Mutating a minibinder against a DUF6916 domain

Target, a DUF6916 domain-containing protein from a Pseudomonadota bacterium: MIDQLQKNSFEPHLHTIFTIHPEGVEEPVEVTLVEVVGSESKAMTQFSALFKAAAGVFLPQGTYRIGHKQMGKHDLFLVPVVDTEGGADPLYQAAFSRLNNTNDKK

Starting binder, 90 residues: SLPQEAEILRQLNQQIQLLYEAKEELAKMPNVDPGDVERVQREIEKAEGMPISEKYKEIIYIFKLLISFFNKYEELEEEEEEAEEEEEEN

The two are predicted to dock like this:
Amino acid sequence: MIDQLQKNSFEPHLHTIFTIHPEGVEEPVEVTLVEVVGSESKAMTQFSALFKAAAGVFLPQGTYRIGHKQMGKHDLFLVPVVDTEGGADPLYQAAFSRLNNTNDKK
Amino acid sequence: SLPQEAEILRQLNQQIQLLYEAKEELAKMPNVDPGDVERVQREIEKAEGMPISEKYKEIIYIFKLLISFFNKYEELEEEEEEAEEEEEEN
């Protein structure tokens, strides 16, 4: 069974290096996982993983193959985001949202 | 390019559809304040009108808002269940 990525799939790897393999670019882009935040309820799961890149890196919004020594390879939709804490480093967010099976009142 | 932009829009529209579905699930919960559901509806409509560069950020905000409301009402439901169990034991 292929495990679905969860918030706790990422949390052990905070501050480690991931590699992004953009289409048409032979050099992988190294990014660091700097934040994993999210909220969960019985009805819905949402979390985000935030990756910081070196100054000058630009990745347009899109789906990228991302690799990590321990997590392996995954296709993630990355969106450039602005650092709300005032930093200037390029940041990229992967968000995961799903409705759980919520008909559990009985 | 245009094909990439179209694919991005499809993915964002799928997220918008998920937001509407989640709003409908929220509206089904017991004792939900209609104002909370209306706020979610208004935020989704706001996100639909945003340019691509801002739409994603708003969509994520709305997911977080929905989760906050789900947690609020799920916790109230759990408290009611616990109180009922205690009354039955007494």

The site is mostly strand. The binder's third helix runs from the target's Phe77 and Val79, past Ala95 and Met44, to a loop carrying Lys42 and Ala43, while its first helix reaches Ser97 and Leu99. All structures and outcomes here are computed predictions, not laboratory measurements.

Each mutant is built on and compared with the reference, the best design so far. Mutated residues are always the binder's, and the partners they contact are the target's.

In which direction do alanine 22 to methionine, isoleucine 60 to leucine and glutamate 74 to valine push predicted binding? Steeply downward. The mutant cannot be placed reliably. In the reference, Ala22 touches Met44, Ile60 touches Ala95, and Glu74 hydrogen-bonds to the backbone of Lys42 and Ala43. Valine's side chain cannot make such bonds, though any of the mutations could be responsible.

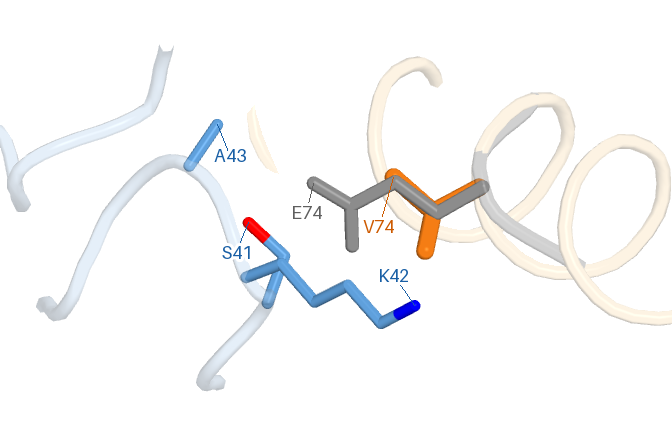
Glutamate 74 to valine, laid onto the reference pose near target Ser41, Lys42 and Ala43, with the old side chain gray, the new one orange and the target blue. The close-ups each come from a single predicted structure, whose polar contacts are dashed; the description keeps to bonds found in a majority of the models.

Do glutamine 15 to threonine and leucine 18 to methionine reduce predicted affinity? Yes, greatly. No dependable complex emerges. Gln15 only grazes Ser97, whereas Leu18 rests against Ser97 and Leu99, so losing leucine's branched shape is a plausible but untested cause.

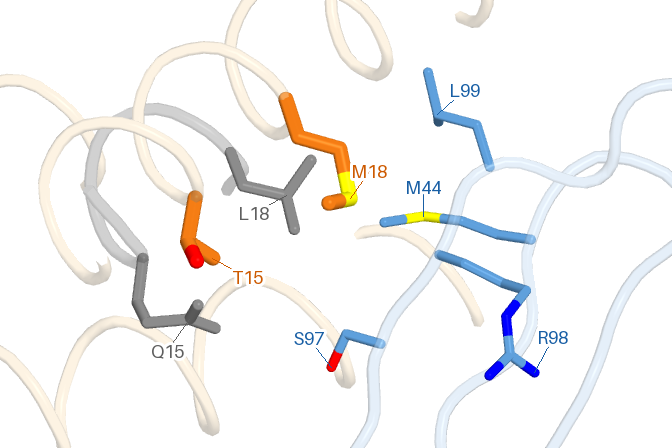
Leucine 18 to methionine and glutamine 15 to threonine, with target Met44, Ser97, Arg98 and Leu99.

What do isoleucine 67 to asparagine and glutamate 77 to aspartate do to the modelled interaction? They loosen it. Asn67 gains hydrogen bonds to Ser39 and Ser41 but gives up isoleucine's contact with Thr45 and Gln46, and the binder's Ala22 leaves Met44. Binder position 77 has no lasting partner either way, suggesting that the new bonds fail to repay the lost nonpolar packing.

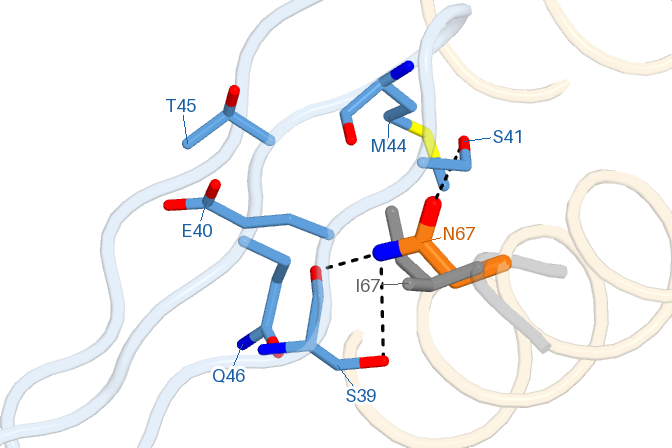
Isoleucine 67 to asparagine, with target Ser39, Ser41, Met44 and Gln46.

Do tyrosine 56 to phenylalanine, isoleucine 67 to methionine and phenylalanine 70 to tyrosine make the predicted association less stable? Yes, much less. The binder's position becomes uncertain. The mutations disturb Tyr56 against Phe77 and Val79, and both Ile67 and Phe70 against Met44, so their effects cannot be separated.

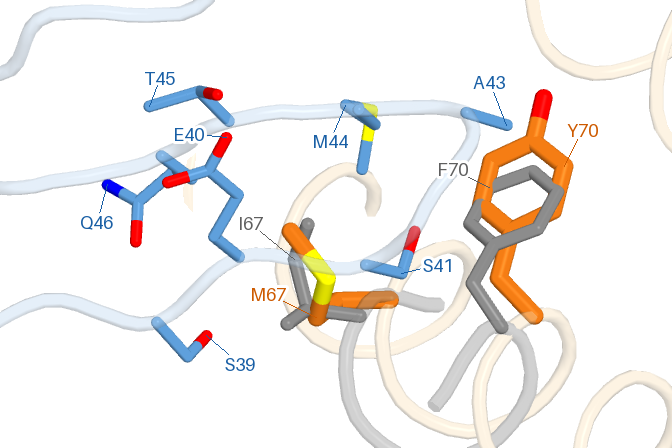
Isoleucine 67 to methionine and phenylalanine 70 to tyrosine, with target Ser39, Ala43 and Met44.

Up, down or flat: how do glutamate 21 to asparagine and tyrosine 56 to phenylalanine affect predicted binding? Down. Position 21 still just brushes Leu99, while Phe56 keeps Phe77 and Val79 and adds Ala95. These contacts do not explain the decline, although the missing hydroxyl or charge may matter.

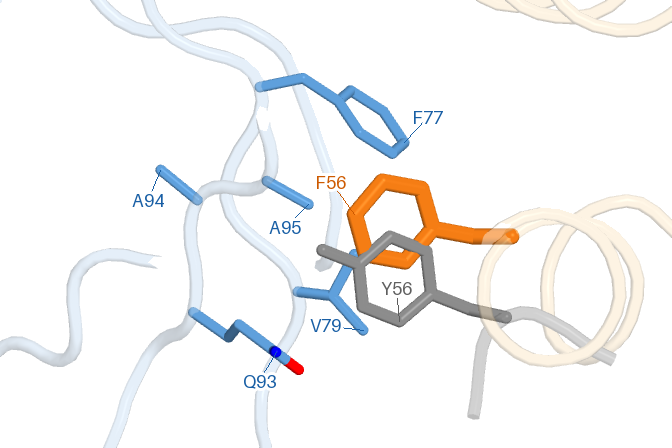
Tyrosine 56 to phenylalanine, with target Phe77, Val79 and Ala95.

Which way does isoleucine 67 to valine push predicted binding? Upward, and this mutant becomes the reference. Val67 keeps Ser39, Glu40 and Met44 but releases Thr45 and Gln46, and the binder's Lys64 now meets Gln46. Valine is still branched and nonpolar but one carbon smaller, which may let the helix settle more comfortably.

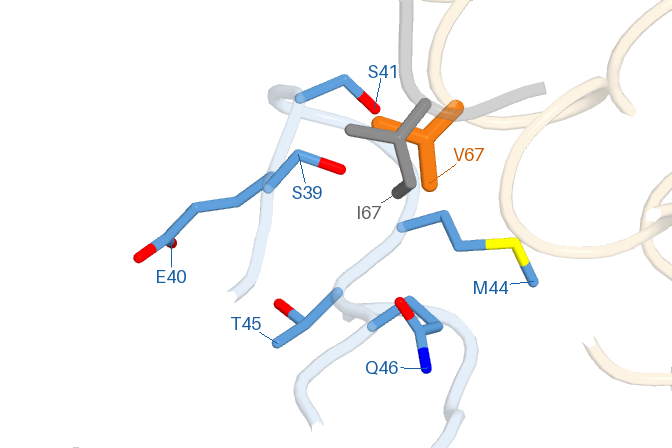
Isoleucine 67 to valine, with target Ser39, Glu40, Met44 and Gln46.

Do isoleucine 8 to leucine and glutamate 74 to phenylalanine lower predicted affinity? Yes, sharply. The model finds no convincing placement. Ile8 lies against Gly62 and Phe77 in the reference. As with valine, a nonpolar side chain at 74 cannot replace glutamate's bonds to the loop, but the reshaped position 8 may contribute.

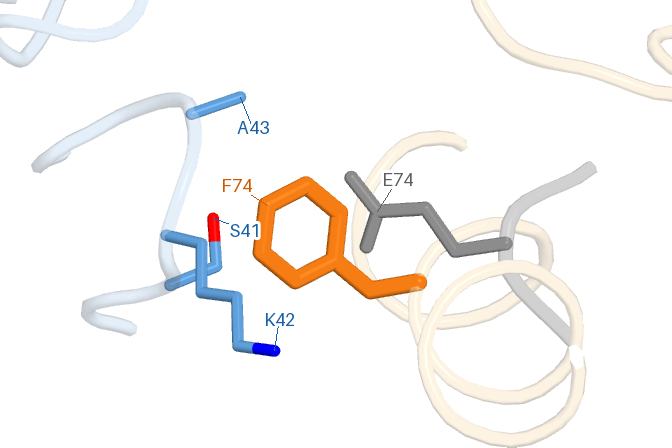
Glutamate 74 to phenylalanine, with target Ser41, Lys42 and Ala43.

What does alanine 22 to leucine do to the modelled interaction? It loosens it severely. Leu22 touches Met44 and Leu99 just as alanine does, but the binder's Glu25 loses Leu99. The likely reading is that this spot has little room, and extra bulk displaces the first helix.

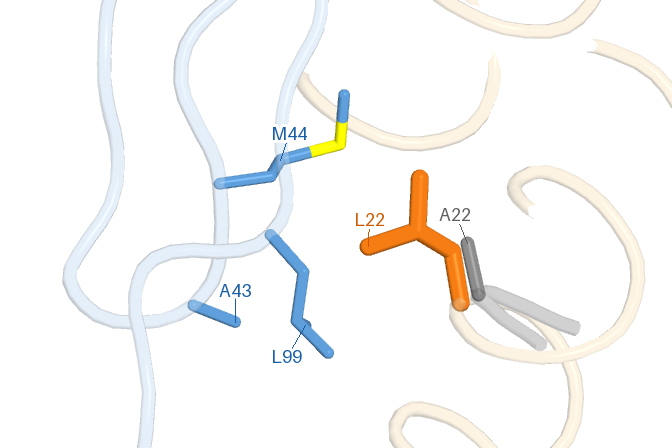
Alanine 22 to leucine, with target Ala43, Met44 and Leu99.

Do isoleucine 8 to valine, tyrosine 56 to histidine and glutamate 74 to proline destabilize the predicted association? Yes, greatly. No trustworthy arrangement results. In this reference, Tyr56 lies against Phe77, Val79 and Ala95 and hydrogen-bonds to Ala95's backbone. Histidine and valine offer less nonpolar surface, and proline tends to break helices, so each is suspect.

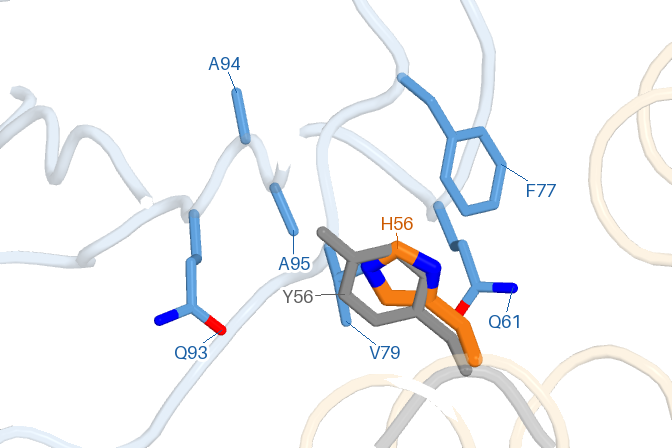
Tyrosine 56 to histidine, with target Phe77, Val79 and Ala95.

Is predicted binding up, down or flat with alanine 22 to asparagine and tyrosine 56 to phenylalanine? Far down. The binder has no clear docking position. Asparagine brings a larger, polar group to Met44 and Leu99, and phenylalanine lacks tyrosine's hydrogen-bonding hydroxyl. Both may cost something.

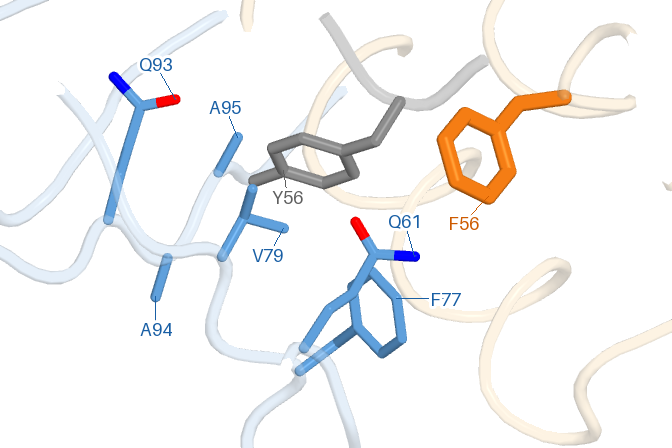
Tyrosine 56 to phenylalanine, laid onto the reference pose near target Phe77, Val79 and Ala95.

In which direction does glutamate 74 to aspartate move predicted binding? Downward. Asp74 still touches Lys42 but loses Ser41 and the backbone bonds to Lys42 and Ala43. The binder's Glu78 also loses its salt bridge to Lys42, and its Glu25 leaves Leu99. In this setting, the shorter acid apparently reaches the loop poorly.

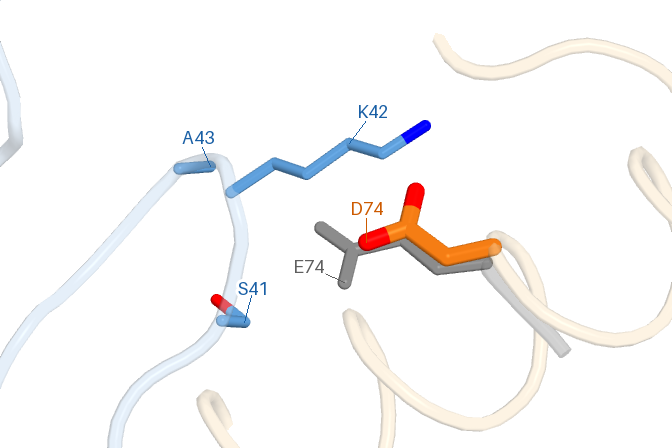
Glutamate 74 to aspartate, with target Ser41, Lys42 and Ala43.

Do glutamine 11 to glutamate, asparagine 71 to glutamine and glutamate 74 to aspartate reduce predicted affinity? No, they raise it, and all three enter the reference. Glu11 trades a hydrogen bond to the target's Thr63 for contact with Phe77. Gln71 keeps asparagine's hold on Ser41 and the Glu40 backbone. Asp74 now bonds to the Lys42 backbone, though the binder's Glu78 again loses its salt bridge. Since aspartate alone fares worse, its companions evidently compensate, perhaps because the longer Gln71 adjusts the fit at the loop.

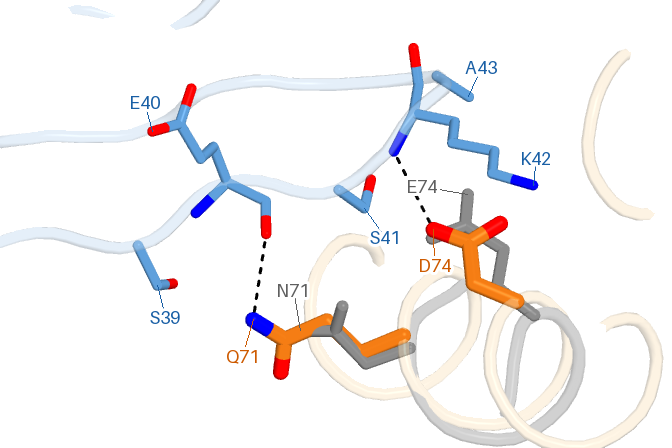
Glutamate 74 to aspartate and asparagine 71 to glutamine, with target Glu40, Ser41 and Lys42.

What do isoleucine 52 to phenylalanine and serine 53 to phenylalanine do to the predicted interaction? They loosen it. Ile52's backbone hydrogen bond to Gln61 dwindles to a glancing touch, and position 53 loses its faint contact there. The binder's Phe63 gains Gln46, but the new rings find little to grip and may shift the helix's start.

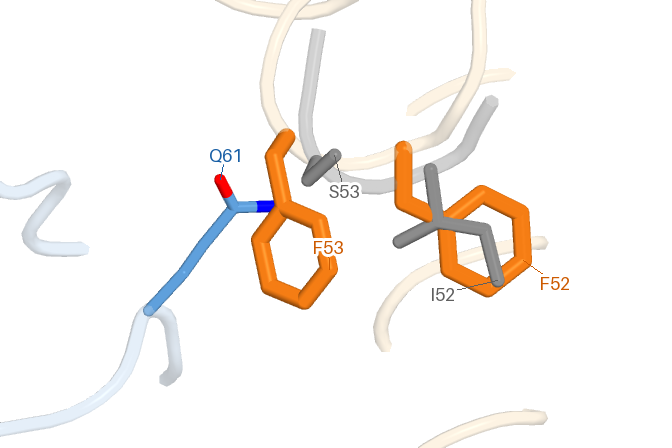
Isoleucine 52 and serine 53, each to phenylalanine, with target Gln61.

Do glutamate 11 to aspartate, phenylalanine 63 to tyrosine and glutamine 71 to arginine make the modelled association less stable? Yes, far less. The complex is left unresolved. Aspartate may fall short of Phe77, tyrosine adds a hydroxyl where Phe63 meets Met44 and Ser97, and arginine may not reproduce glutamine's bond to Glu40. None is tested alone.

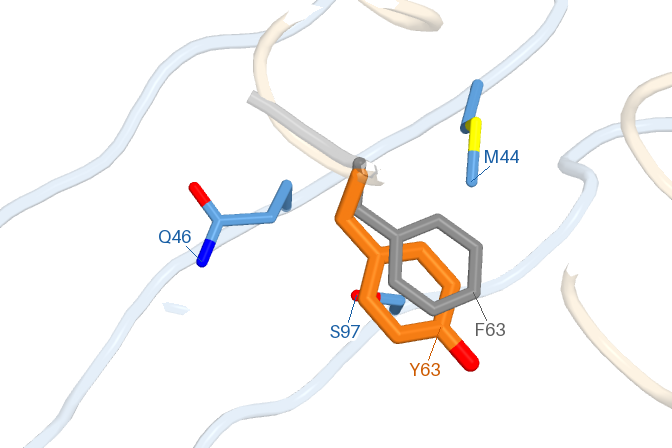
Phenylalanine 63 to tyrosine, with target Met44, Gln46 and Ser97.

Up, down or flat: what is predicted for binding with isoleucine 8 to methionine, glutamate 25 to arginine and phenylalanine 63 to tyrosine? Well down. All keep their partners: Phe77, Leu99, and Met44 with Ser97, respectively. Arg25 even adds a bond to the Asn100 backbone, and the binder's Leu66 gains Met44, while its Leu18 loses Ser97. The contacts hardly explain so large a drop, though both Tyr63 mutants fare badly.

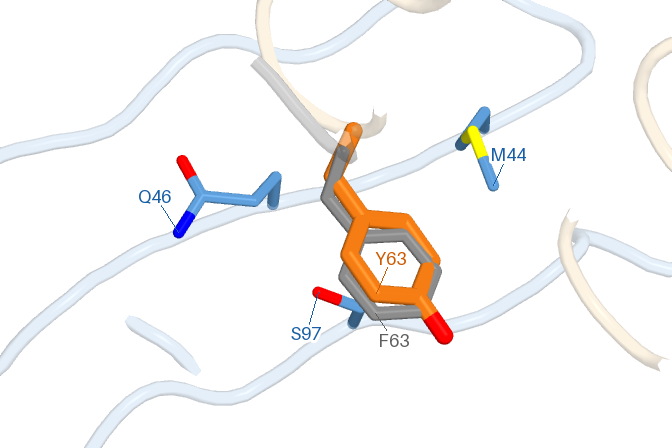
Phenylalanine 63 to tyrosine, beside target Met44, Gln46 and Ser97.

Where do valine 67 to tyrosine, phenylalanine 70 to tyrosine and glutamine 71 to asparagine send predicted binding? Steeply downward. No credible binding mode appears. A large ring probably crowds valine's place by Ser39, Glu40 and Met44, but the added hydroxyl near Ala43 and the shortened link to Glu40 could also hurt.

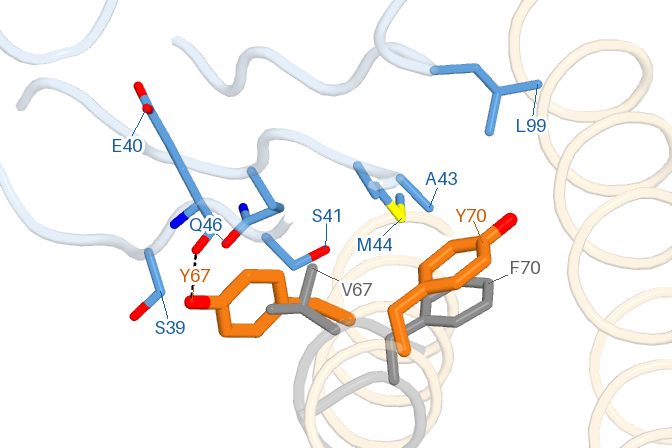
Valine 67 and phenylalanine 70, each to tyrosine, with target Ser39, Glu40, Ala43 and Met44.

Do phenylalanine 63 to methionine and phenylalanine 70 to leucine reduce predicted affinity? Yes, substantially. Both keep their partners, and Met63 adds Gln46. Elsewhere, the binder's Val67 gains Gln46 and its Gln71 sits closer against Glu40, but its Leu18, Ile52 and Lys64 lose Leu99, Gln61 and Gln46, respectively. Such scattered changes suggest that the whole binder shifts.

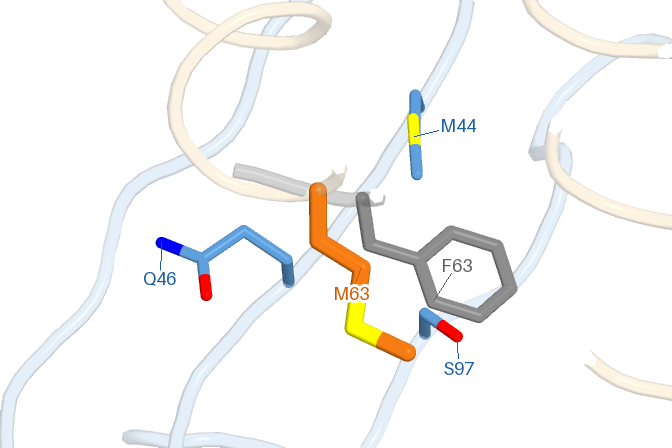
Phenylalanine 63 to methionine, with target Met44, Gln46 and Ser97.

What does valine 67 to phenylalanine do to the modelled interaction? It loosens it greatly. The ring keeps valine's partners and adds Gln46, but the binder's Ala22, Ile52 and Lys64 come away from Met44, Gln61 and Gln46, respectively. It seems to act as a wedge, gaining local contact at the expense of overall fit.

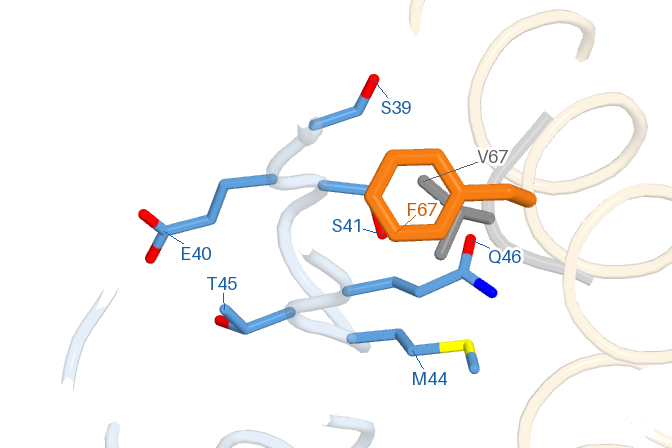
Valine 67 to phenylalanine, with target Ser39, Glu40, Met44 and Gln46.

Do isoleucine 60 to threonine and phenylalanine 70 to serine make the predicted association less stable? No, it becomes more stable, and both enter the reference. Thr60 keeps Ala95. Ser70 gives up Ala43 but retains Met44 and hydrogen-bonds to Ser41. The binder's Lys57 gains Val79, and its Phe63 gains Gln46 and Arg98. Smaller side chains may let the helix lie closer, though the credit cannot be divided.

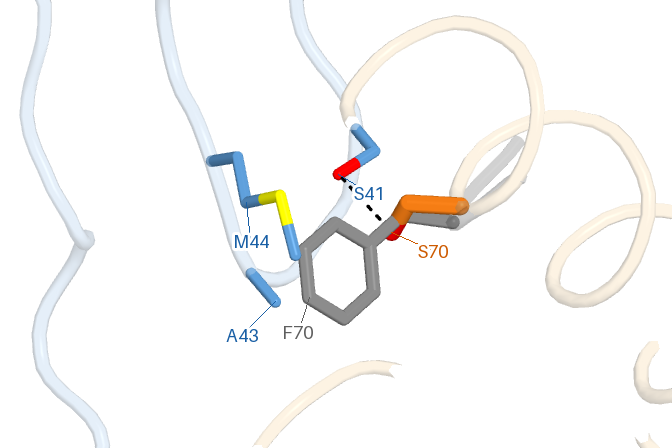
Phenylalanine 70 to serine, with target Ser41, Ala43 and Met44.

That mutant is the best overall, with a confidently modelled interface and far better predicted binding than the start. It carries the new residues Glu11, Thr60, Val67, Ser70, Gln71 and Asp74.

Final binder: SLPQEAEILRELNQQIQLLYEAKEELAKMPNVDPGDVERVQREIEKAEGMPISEKYKEITYIFKLLVSFSQKYDELEEEEEEAEEEEEEN

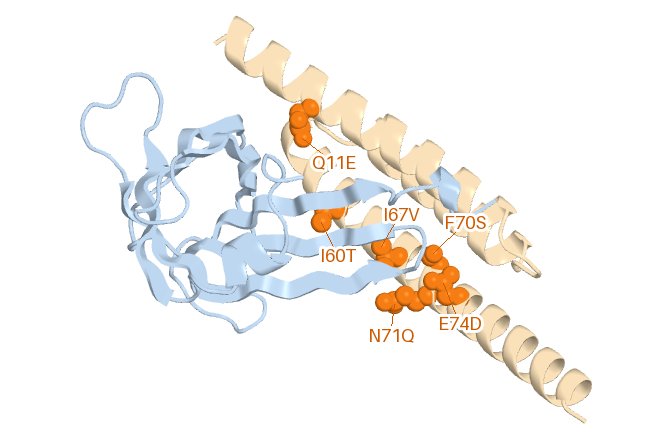
The final complex, with the target pale blue, the binder pale orange and side chains that differ from the start as orange spheres.

The predictions favor a close fit around the target's Met44, with a small alanine at binder position 22, a compact valine at 67 and phenylalanine at 63. Binder Leu18 covers the target's Ser97 and Leu99, while binder Ile8 and Tyr56 meet the target's Phe77. These residues and Phe63 look worth keeping, although they are only ever replaced alongside other mutations.

Along the target's Glu40 to Lys42, the predictions favor hydrogen-bonding side chains: serine at binder position 70, glutamine at 71 and an acid at 74. Ser70 is supported only together with Thr60, and Asp74 only with Glu11 and Gln71. They disfavor bulk at 22 and 67 most clearly and, less certainly, nonpolar residues at 74 and added rings at 52 and 53. An extra local contact appears to be a poor trade when the rest of the binder must move to allow it.